# Fitting an antibody to a charged face of a glutaredoxin domain

Charged and polar side chains are well served by water, so a binder that buries them must supply replacement partners in the right places. That is the problem posed by this site on a glutaredoxin domain-containing protein from Eubacteriales, where acidic, basic and amide groups lie close together across helix, loop and strand. All structures and binding effects here are computed predictions, and experiments might show something different.

Target sequence: MGDYHVTLFVSPWNKTGCDEAKDFLENRGIQYVEKNTQDHGARGELIKKTGGLDTPTLVVNGHTVVGYLPNKWEHLLSEEPLELT

Starting antibody Fv: VH: DVQLQESGPSLVKPSQTLSLTCSVTGDTSSSLSWSWIRKFPGNRLEYMGYVTSSGKAYYNPSLKSRISITRDTSKNQYYLDLNSVTTEDTATYYCANLGGQYWGQGTLVTVSA VL: DIVLTQSPATLSVTPGNSVSLSCRASQSVSSNLHWYQQKSHESPRLLIKFATRLMSGIPSRFSGSGSGTDFTLSINSVETEDFGMYFCQQGYTRNRTFGGGTKLEIK

Predicted complex (target, then binder):
Amino acid sequence: MGDYHVTLFVSPWNKTGCDEAKDFLENRGIQYVEKNTQDHGARGELIKKTGGLDTPTLVVNGHTVVGYLPNKWEHLLSEEPLELT
Amino acid sequence: DVQLQESGPSLVKPSQTLSLTCSVTGDTSSSLSWSWIRKFPGNRLEYMGYVTSSGKAYYNPSLKSRISITRDTSKNQYYLDLNSVTTEDTATYYCANLGGQYWGQGTLVTVSA
Amino acid sequence: DIVLTQSPATLSVTPGNSVSLSCRASQSVSSNLHWYQQKSHESPRLLIKFATRLMSGIPSRFSGSGSGTDFTLSINSVETEDFGMYFCQQGYTRNRTFGGGTKLEIK
Repeated sequence: MGDYHVTLFVSPWNKTGCDEAKDFLENRGIQYVEKNTQDHGARGELIKKTGGLDTPTLVVNGHTVVGYLPNKWEHLLSEEPLELT
Repeated sequence: DVQLQESGPSLVKPSQTLSLTCSVTGDTSSSLSWSWIRKFPGNRLEYMGYVTSSGKAYYNPSLKSRISITRDTSKNQYYLDLNSVTTEDTATYYCANLGGQYWGQGTLVTVSA
Repeated sequence: DIVLTQSPATLSVTPGNSVSLSCRASQSVSSNLHWYQQKSHESPRLLIKFATRLMSGIPSRFSGSGSGTDFTLSINSVETEDFGMYFCQQGYTRNRTFGGGTKLEIK
């Protein structure tokens, strides 16, 4: 069983929403990997997961939430993820 | 309207434990994490560690054996304990939220015999 | 640990001129790089979050750029109130670290 982690997909065309998402995670001390959809690999991954390019998109332990939805984000992060260190 | 205030002794003898309190007033989310930072003579900043809303703390490895950061949610207070201090621990100590938007005024602690 | 190297250590400038301050990380911190100003006898003040986001109340003459390992804080037309210390800080890892600082002083 491998460790799980948090991934946040961001893009420059929704800077306000993506900044809110980063603030949410940072202020709570949540470790995450940021993927910017200007990178072709990240862009392709997001399309595969969601069928689109909407950002921010949060992935926690395989569960994907499109959009900054703080109540849903809080719920998903209430599970204690395995540490990646 | 968020205000942080450090309190505690300004002078501590070597080998003793330095204990500081951060009192937070104003409208803050209970989900925030809170940190301690210190500034040495010569303007060098060191991030000491932080405590999350669940009470889990994370420490600078250089301090790991000597540091404890804890919280009392009912009082909205956050505590720093640094054991076995030496003169090299003389610094201005700040509390801040983890995101860095709110800072206390800082308190100078001198470690001297 | 991620080491942040700020350069130059001291930067002397005549008010009205523009400057750039460098922060280089020993490994990628993605966009999780923040800039603080600290004047004598004051607490640090957050200027820029996540490399490029100017905080509310910070003058528009301040701007930030970069990602990964190479970051820049720019001040267009330095004013006398801007003199002091500038620090970068990474929040990418749990062991958050500061750079050594750049002192901005009057020429």

Numbering runs sequentially along each chain and follows no antibody scheme. Each mutant is compared with the parent sequence, the best design so far.

## CDR-H1 and the light-chain loops

What happens with heavy-chain S31W/S33R and light-chain T52P/R94F?

Prediction: Predicted affinity is much lower. In the parent sequence, both heavy-chain serines hydrogen-bond to target R28, and light-chain R94 rests against target Q31. The mutant cannot be placed reliably. Crowding at the serine positions is plausible, but no substitution is isolated.

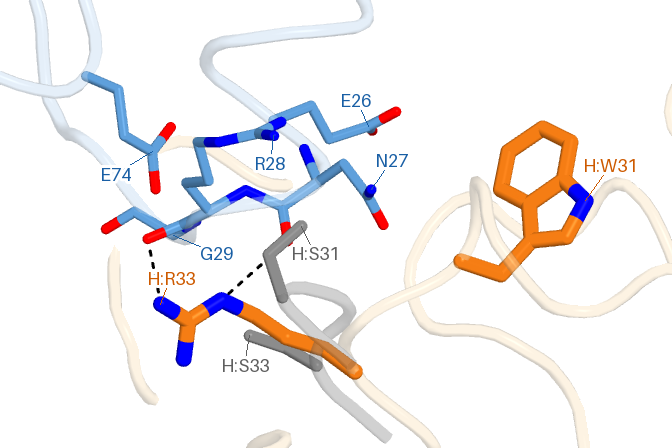
Heavy-chain S31W/S33R near target N27, R28 and G29, with old side chains gray, new ones orange and target residues blue. Dashes in these pictures mark polar contacts in a single prediction; the description keeps to bonds found in a majority of the models.

How does the chemically conservative light-chain pair S30T/R53K fare?

Prediction: This mutant is expected to be a far weaker binder. Light-chain R53 originally lies against target D19 and forms a salt bridge with D23, while light-chain S30 grazes target E34. No dependable binding mode emerges. Lysine keeps the charge but may lack arginine's reach and hydrogen-bonding geometry.

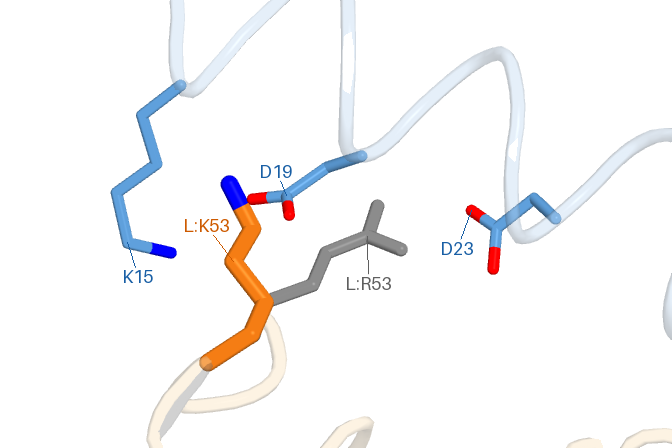
Light-chain R53K, overlaid on the parent pose, with target K15, D19 and D23.

What follows from heavy-chain L32F with light-chain Y92L?

Prediction: Predicted affinity is about the same, and the parent sequence stays. Phenylalanine sits against target N27 as leucine does. Light-chain position 92 loses its backbone hydrogen bond to target Q31, perhaps offset by a new salt bridge from light-chain R53 to target D19.

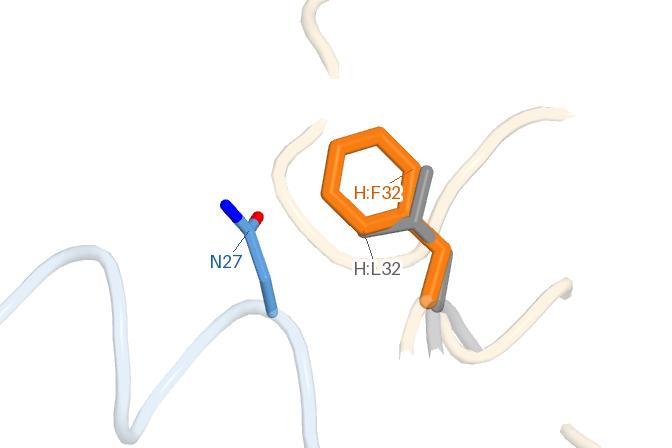
Heavy-chain L32F beside target N27.

What is the effect of light-chain S30D/N32S?

Prediction: Expected binding is essentially unchanged, and neither substitution is kept. Position 30 still skims target E34, while position 32 trades a hydrogen bond to target E26 for faint contact with target Y32. That bond appears dispensable here.

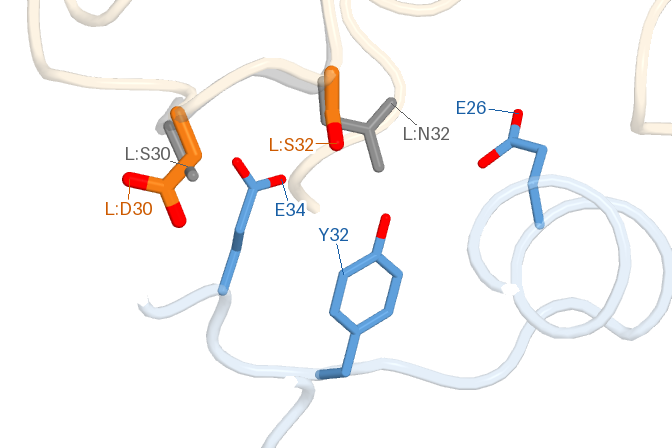
Light-chain S30D/N32S with target E26, Y32 and E34.

And if light-chain S30T is paired with heavy-chain Y50D?

Prediction: A weaker binder is expected. Threonine fits more closely against target E34, but heavy-chain position 50 loses its slight contact with target G29 and Q31, which may be the cost. Since this S30T mutant retains a defined pose, R53K becomes the likelier cause of the earlier, larger drop.

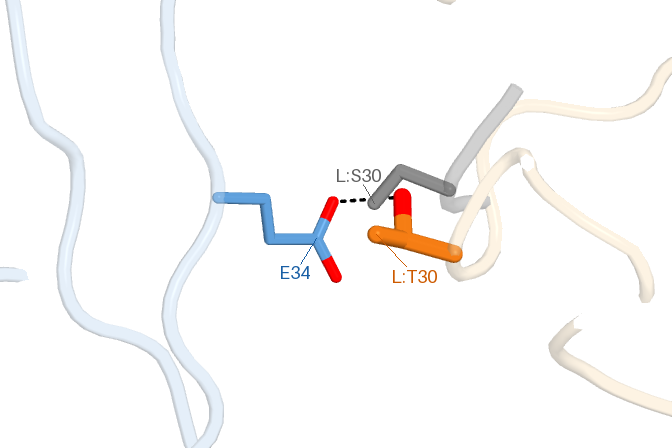
Light-chain S30T beside target E34.

## CDR-H3 and the surroundings of target E26

What comes of heavy-chain L32V/L98Y with light-chain F50L/T93I?

Prediction: Predicted affinity falls sharply. In the parent sequence, light-chain F50 covers target K22 and E26, heavy-chain L32 meets target N27, and heavy-chain L98 brushes target E26, N27 and G29. The mutant's placement is uncertain, so its contacts cannot explain the loss.

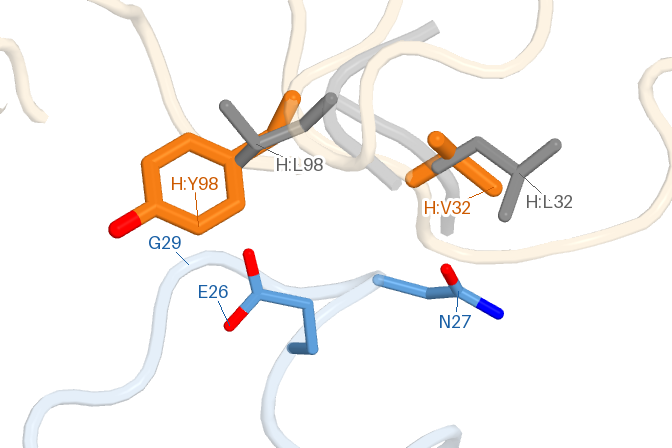
Heavy-chain L32V/L98Y with target E26, N27 and G29.

How does heavy-chain L98W with light-chain F50I/G91L/T93K compare?

Prediction: It is expected to bind much more weakly than the parent sequence. Heavy-chain L98 and light-chain G91 both lie at the edge of target E26, so enlarging them may overfill that space. Without a trustworthy pose, this remains an inference.

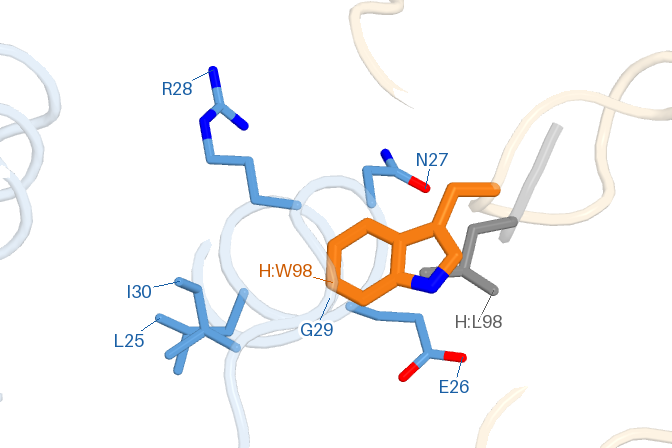
Heavy-chain L98W, overlaid on the parent pose, with target residues L25 through I30.

What about heavy-chain L98K with light-chain S30V/Y92W/R96I?

Prediction: Modelled affinity is far lower, and no reliable complex emerges. Isoleucine cannot reproduce the salt bridge from light-chain R96 to target E26, possibly leaving that carboxylate short of a polar partner. The other substitutions may contribute.

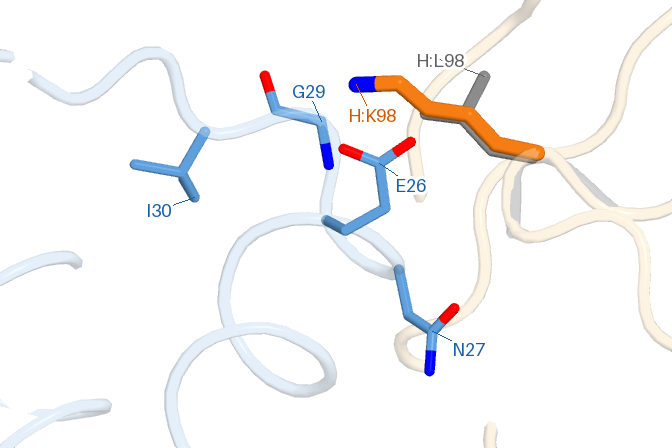
Heavy-chain L98K, overlaid on the parent pose, with target E26, N27 and G29.

## CDR-L3 and CDR-H2

What does light-chain N95L do alone?

Prediction: Predicted affinity is higher, and this mutant becomes the parent sequence. Neither asparagine nor leucine contacts the target consistently. Light-chain R53 gains a salt bridge to target D19 but also approaches the like-charged target K15. These contacts do not clearly explain the gain; leucine may influence the shape of its loop.

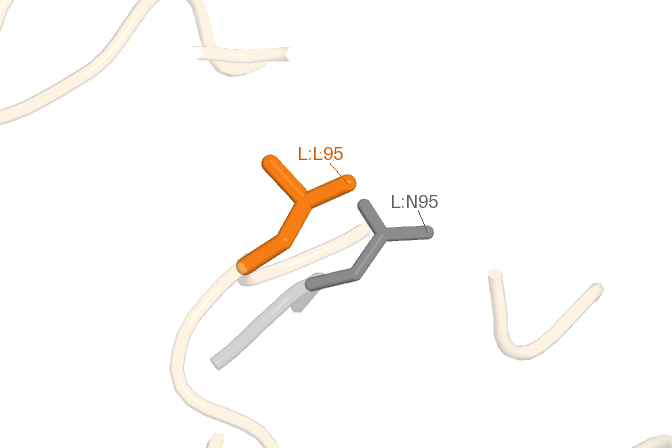
Light-chain N95L, with no target residue close enough to draw.

Where does heavy-chain Y50R with light-chain N32R/F50Y/R96K lead?

Prediction: The result is lower predicted affinity. The new arginines hydrogen-bond to the target backbone at G29 and Y32, and light-chain Y50 adds bonds to target K22 and D23. However, light-chain position 96 loses its salt bridge with target E26. The added bonds may not repay that loss and the cost of shedding water.

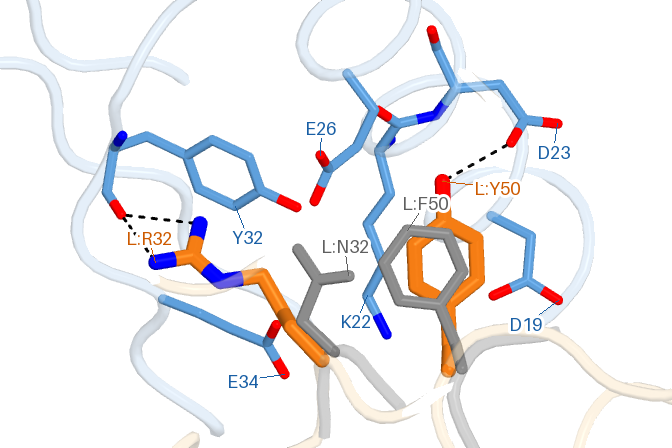
Light-chain N32R/F50Y with target K22, D23, E26 and Y32.

What results from heavy-chain S33A/S53T with light-chain S30N/R94S?

Prediction: A stronger binder is expected, and all four substitutions enter the parent sequence. Heavy-chain T53 nestles against target R28 and hydrogen-bonds to its backbone, where serine has no lasting contact. Heavy-chain A33 keeps the backbone bond to target N27, which needs no hydroxyl. Light-chain N30 gains a bond to target E34. As light-chain position 94 recedes from target Q31, heavy-chain Y50 and Y58 engage it. Together these gains seem to outweigh the losses, which include a hydrogen bond from each antibody chain's S31.

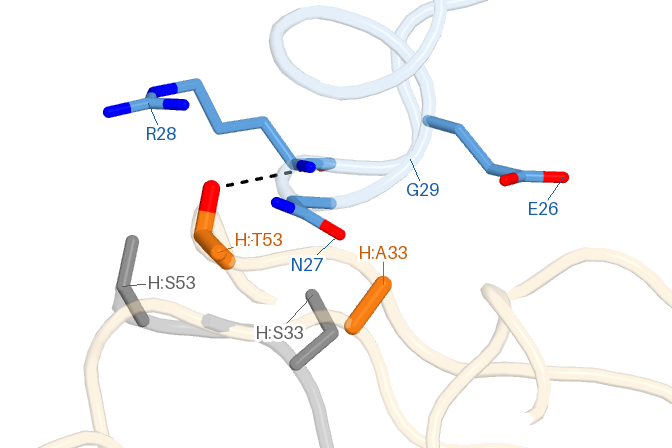
Heavy-chain S33A/S53T with target E26, N27, R28 and G29.

How does heavy-chain T52V with light-chain F50L perform?

Prediction: Predicted affinity is lower. Leucine still meets target D19 and K22, but the backbone bond to target K15 disappears. Valine, lacking threonine's hydroxyl, loosens contact with target G29, while heavy-chain Y50 and T53 each lose a hydrogen bond. New contacts from light-chain N32 apparently fail to compensate.

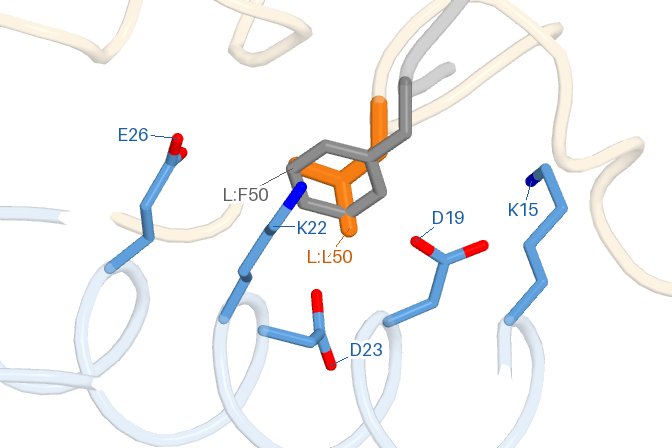
Light-chain F50L with target K15, D19 and K22.

## Along the target helix

What changes with heavy-chain T53W/G99Y/Q101D and light-chain F50D?

Prediction: A much weaker binder is expected, with no well-defined pose. Tryptophan may not fit where heavy-chain T53 holds target R28. Both aspartates also replace residues near target D19 or D23, inviting charge repulsion.

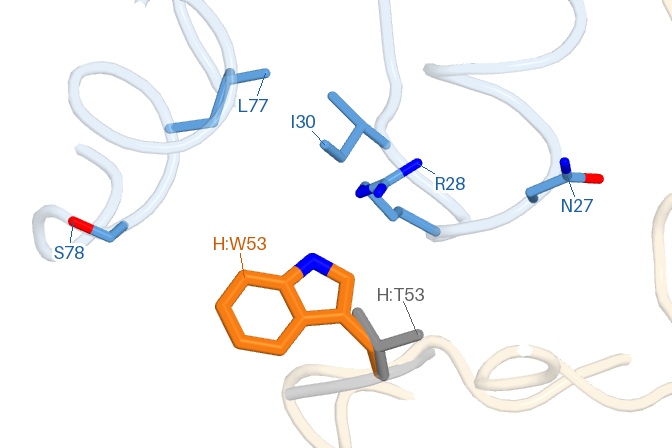
Heavy-chain T53W, overlaid on the parent pose, with target N27, R28, L77 and S78.

What does heavy-chain S29V with light-chain R96Y bring?

Prediction: Predicted affinity is higher, and both substitutions join the parent sequence. Tyrosine replaces arginine's salt bridge to target E26 with a hydrogen bond, suggesting that a neutral donor can serve. Heavy-chain Y50 settles against target G29, while light-chain K49 loses a salt bridge to target D23. Heavy-chain position 29 has no persistent target contact before or after, though it could contribute indirectly.

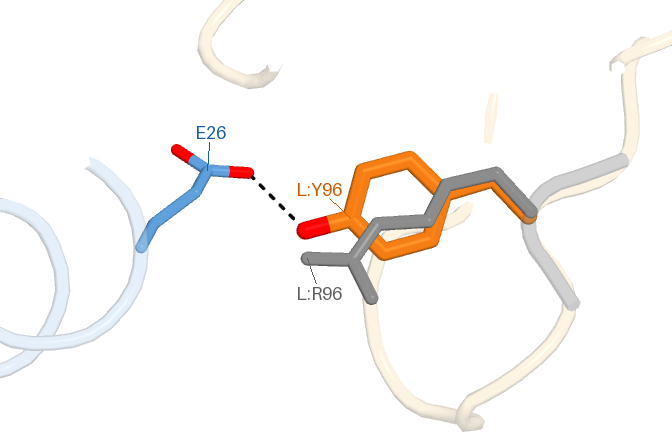
Light-chain R96Y beside target E26.

How is binding affected by heavy-chain T53D with light-chain R53H?

Prediction: Computed affinity is much lower, and the mutant cannot be positioned with confidence. Aspartate lacks the hydroxyl and methyl that threonine offers target R28. Histidine, shorter than arginine and mostly neutral, probably cannot maintain the salt bridge to target D23.

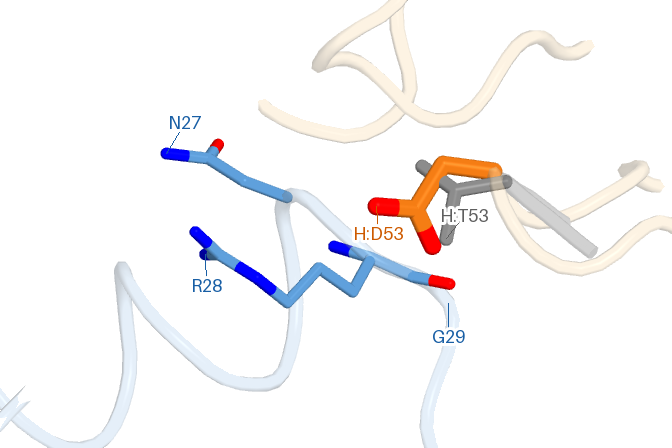
Heavy-chain T53D, overlaid on the parent pose, with target N27, R28 and G29.

What happens with heavy-chain L32V/Y50D and light-chain F50A/T52S?

Prediction: This is expected to be a far weaker binder. In the parent sequence, heavy-chain Y50 engages target G29 and Q31, light-chain F50 lies across target D19, K22 and D23, and light-chain T52 bonds to target K15. The mutant has no dependable pose, plausibly because shrinking all four side chains removes too much contact surface.

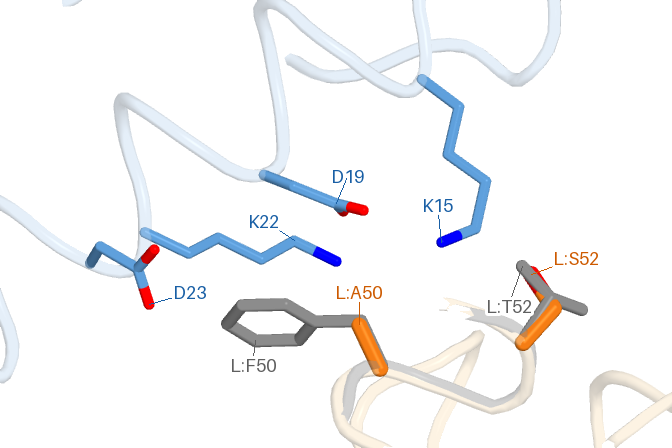
Light-chain F50A/T52S, overlaid on the parent pose, with target K15, D19, K22 and D23.

## The whole interface

The best design carries heavy-chain S29V/S33A/S53T and light-chain S30N/R94S/N95L/R96Y. Its interface is confidently modelled, and its predicted affinity is far higher than that of the starting Fv.

Final sequence: VH: DVQLQESGPSLVKPSQTLSLTCSVTGDTVSSLAWSWIRKFPGNRLEYMGYVTTSGKAYYNPSLKSRISITRDTSKNQYYLDLNSVTTEDTATYYCANLGGQYWGQGTLVTVSA VL: DIVLTQSPATLSVTPGNSVSLSCRASQSVNSNLHWYQQKSHESPRLLIKFATRLMSGIPSRFSGSGSGTDFTLSINSVETEDFGMYFCQQGYTSLYTFGGGTKLEIK

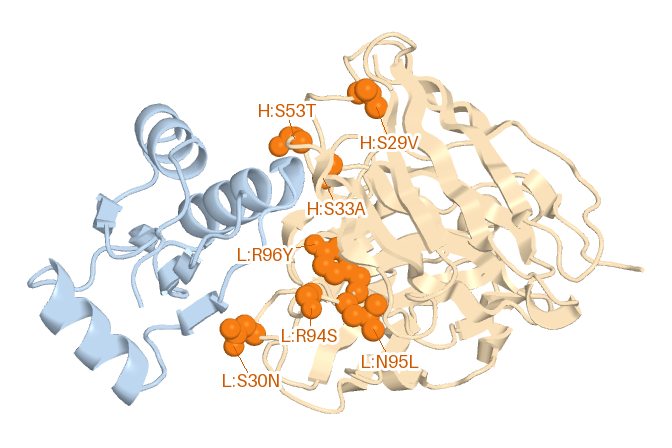
The final complex, with the target pale blue, the binder pale orange and side chains that differ from the start as orange spheres.

Along the target helix, the predictions favor phenylalanine at light-chain 50 and arginine at light-chain 53, the latter paired with target D23. Target E26 takes a hydrogen bond from light-chain Y96, a countercharge from light-chain K49 and nonpolar cover from heavy-chain L98. The amides of light-chain N30 and N32 serve target E34.

From target N27 to Q31, the predictions favor small residues that reach the target backbone, heavy-chain A33 and T53, supported by heavy-chain L32, T52 and the rings of Y50 and Y58. Leucine is preferred at light-chain 95, the only substitution tested alone, despite having no steady target contact.

Mutants that replace light-chain F50 or R53, put a charge at heavy-chain 50, or put bulk or charge at heavy-chain 53 or 98 all have lower predicted affinity. Each of those substitutions comes with others, so individual blame is uncertain, but the predictions favor avoiding them.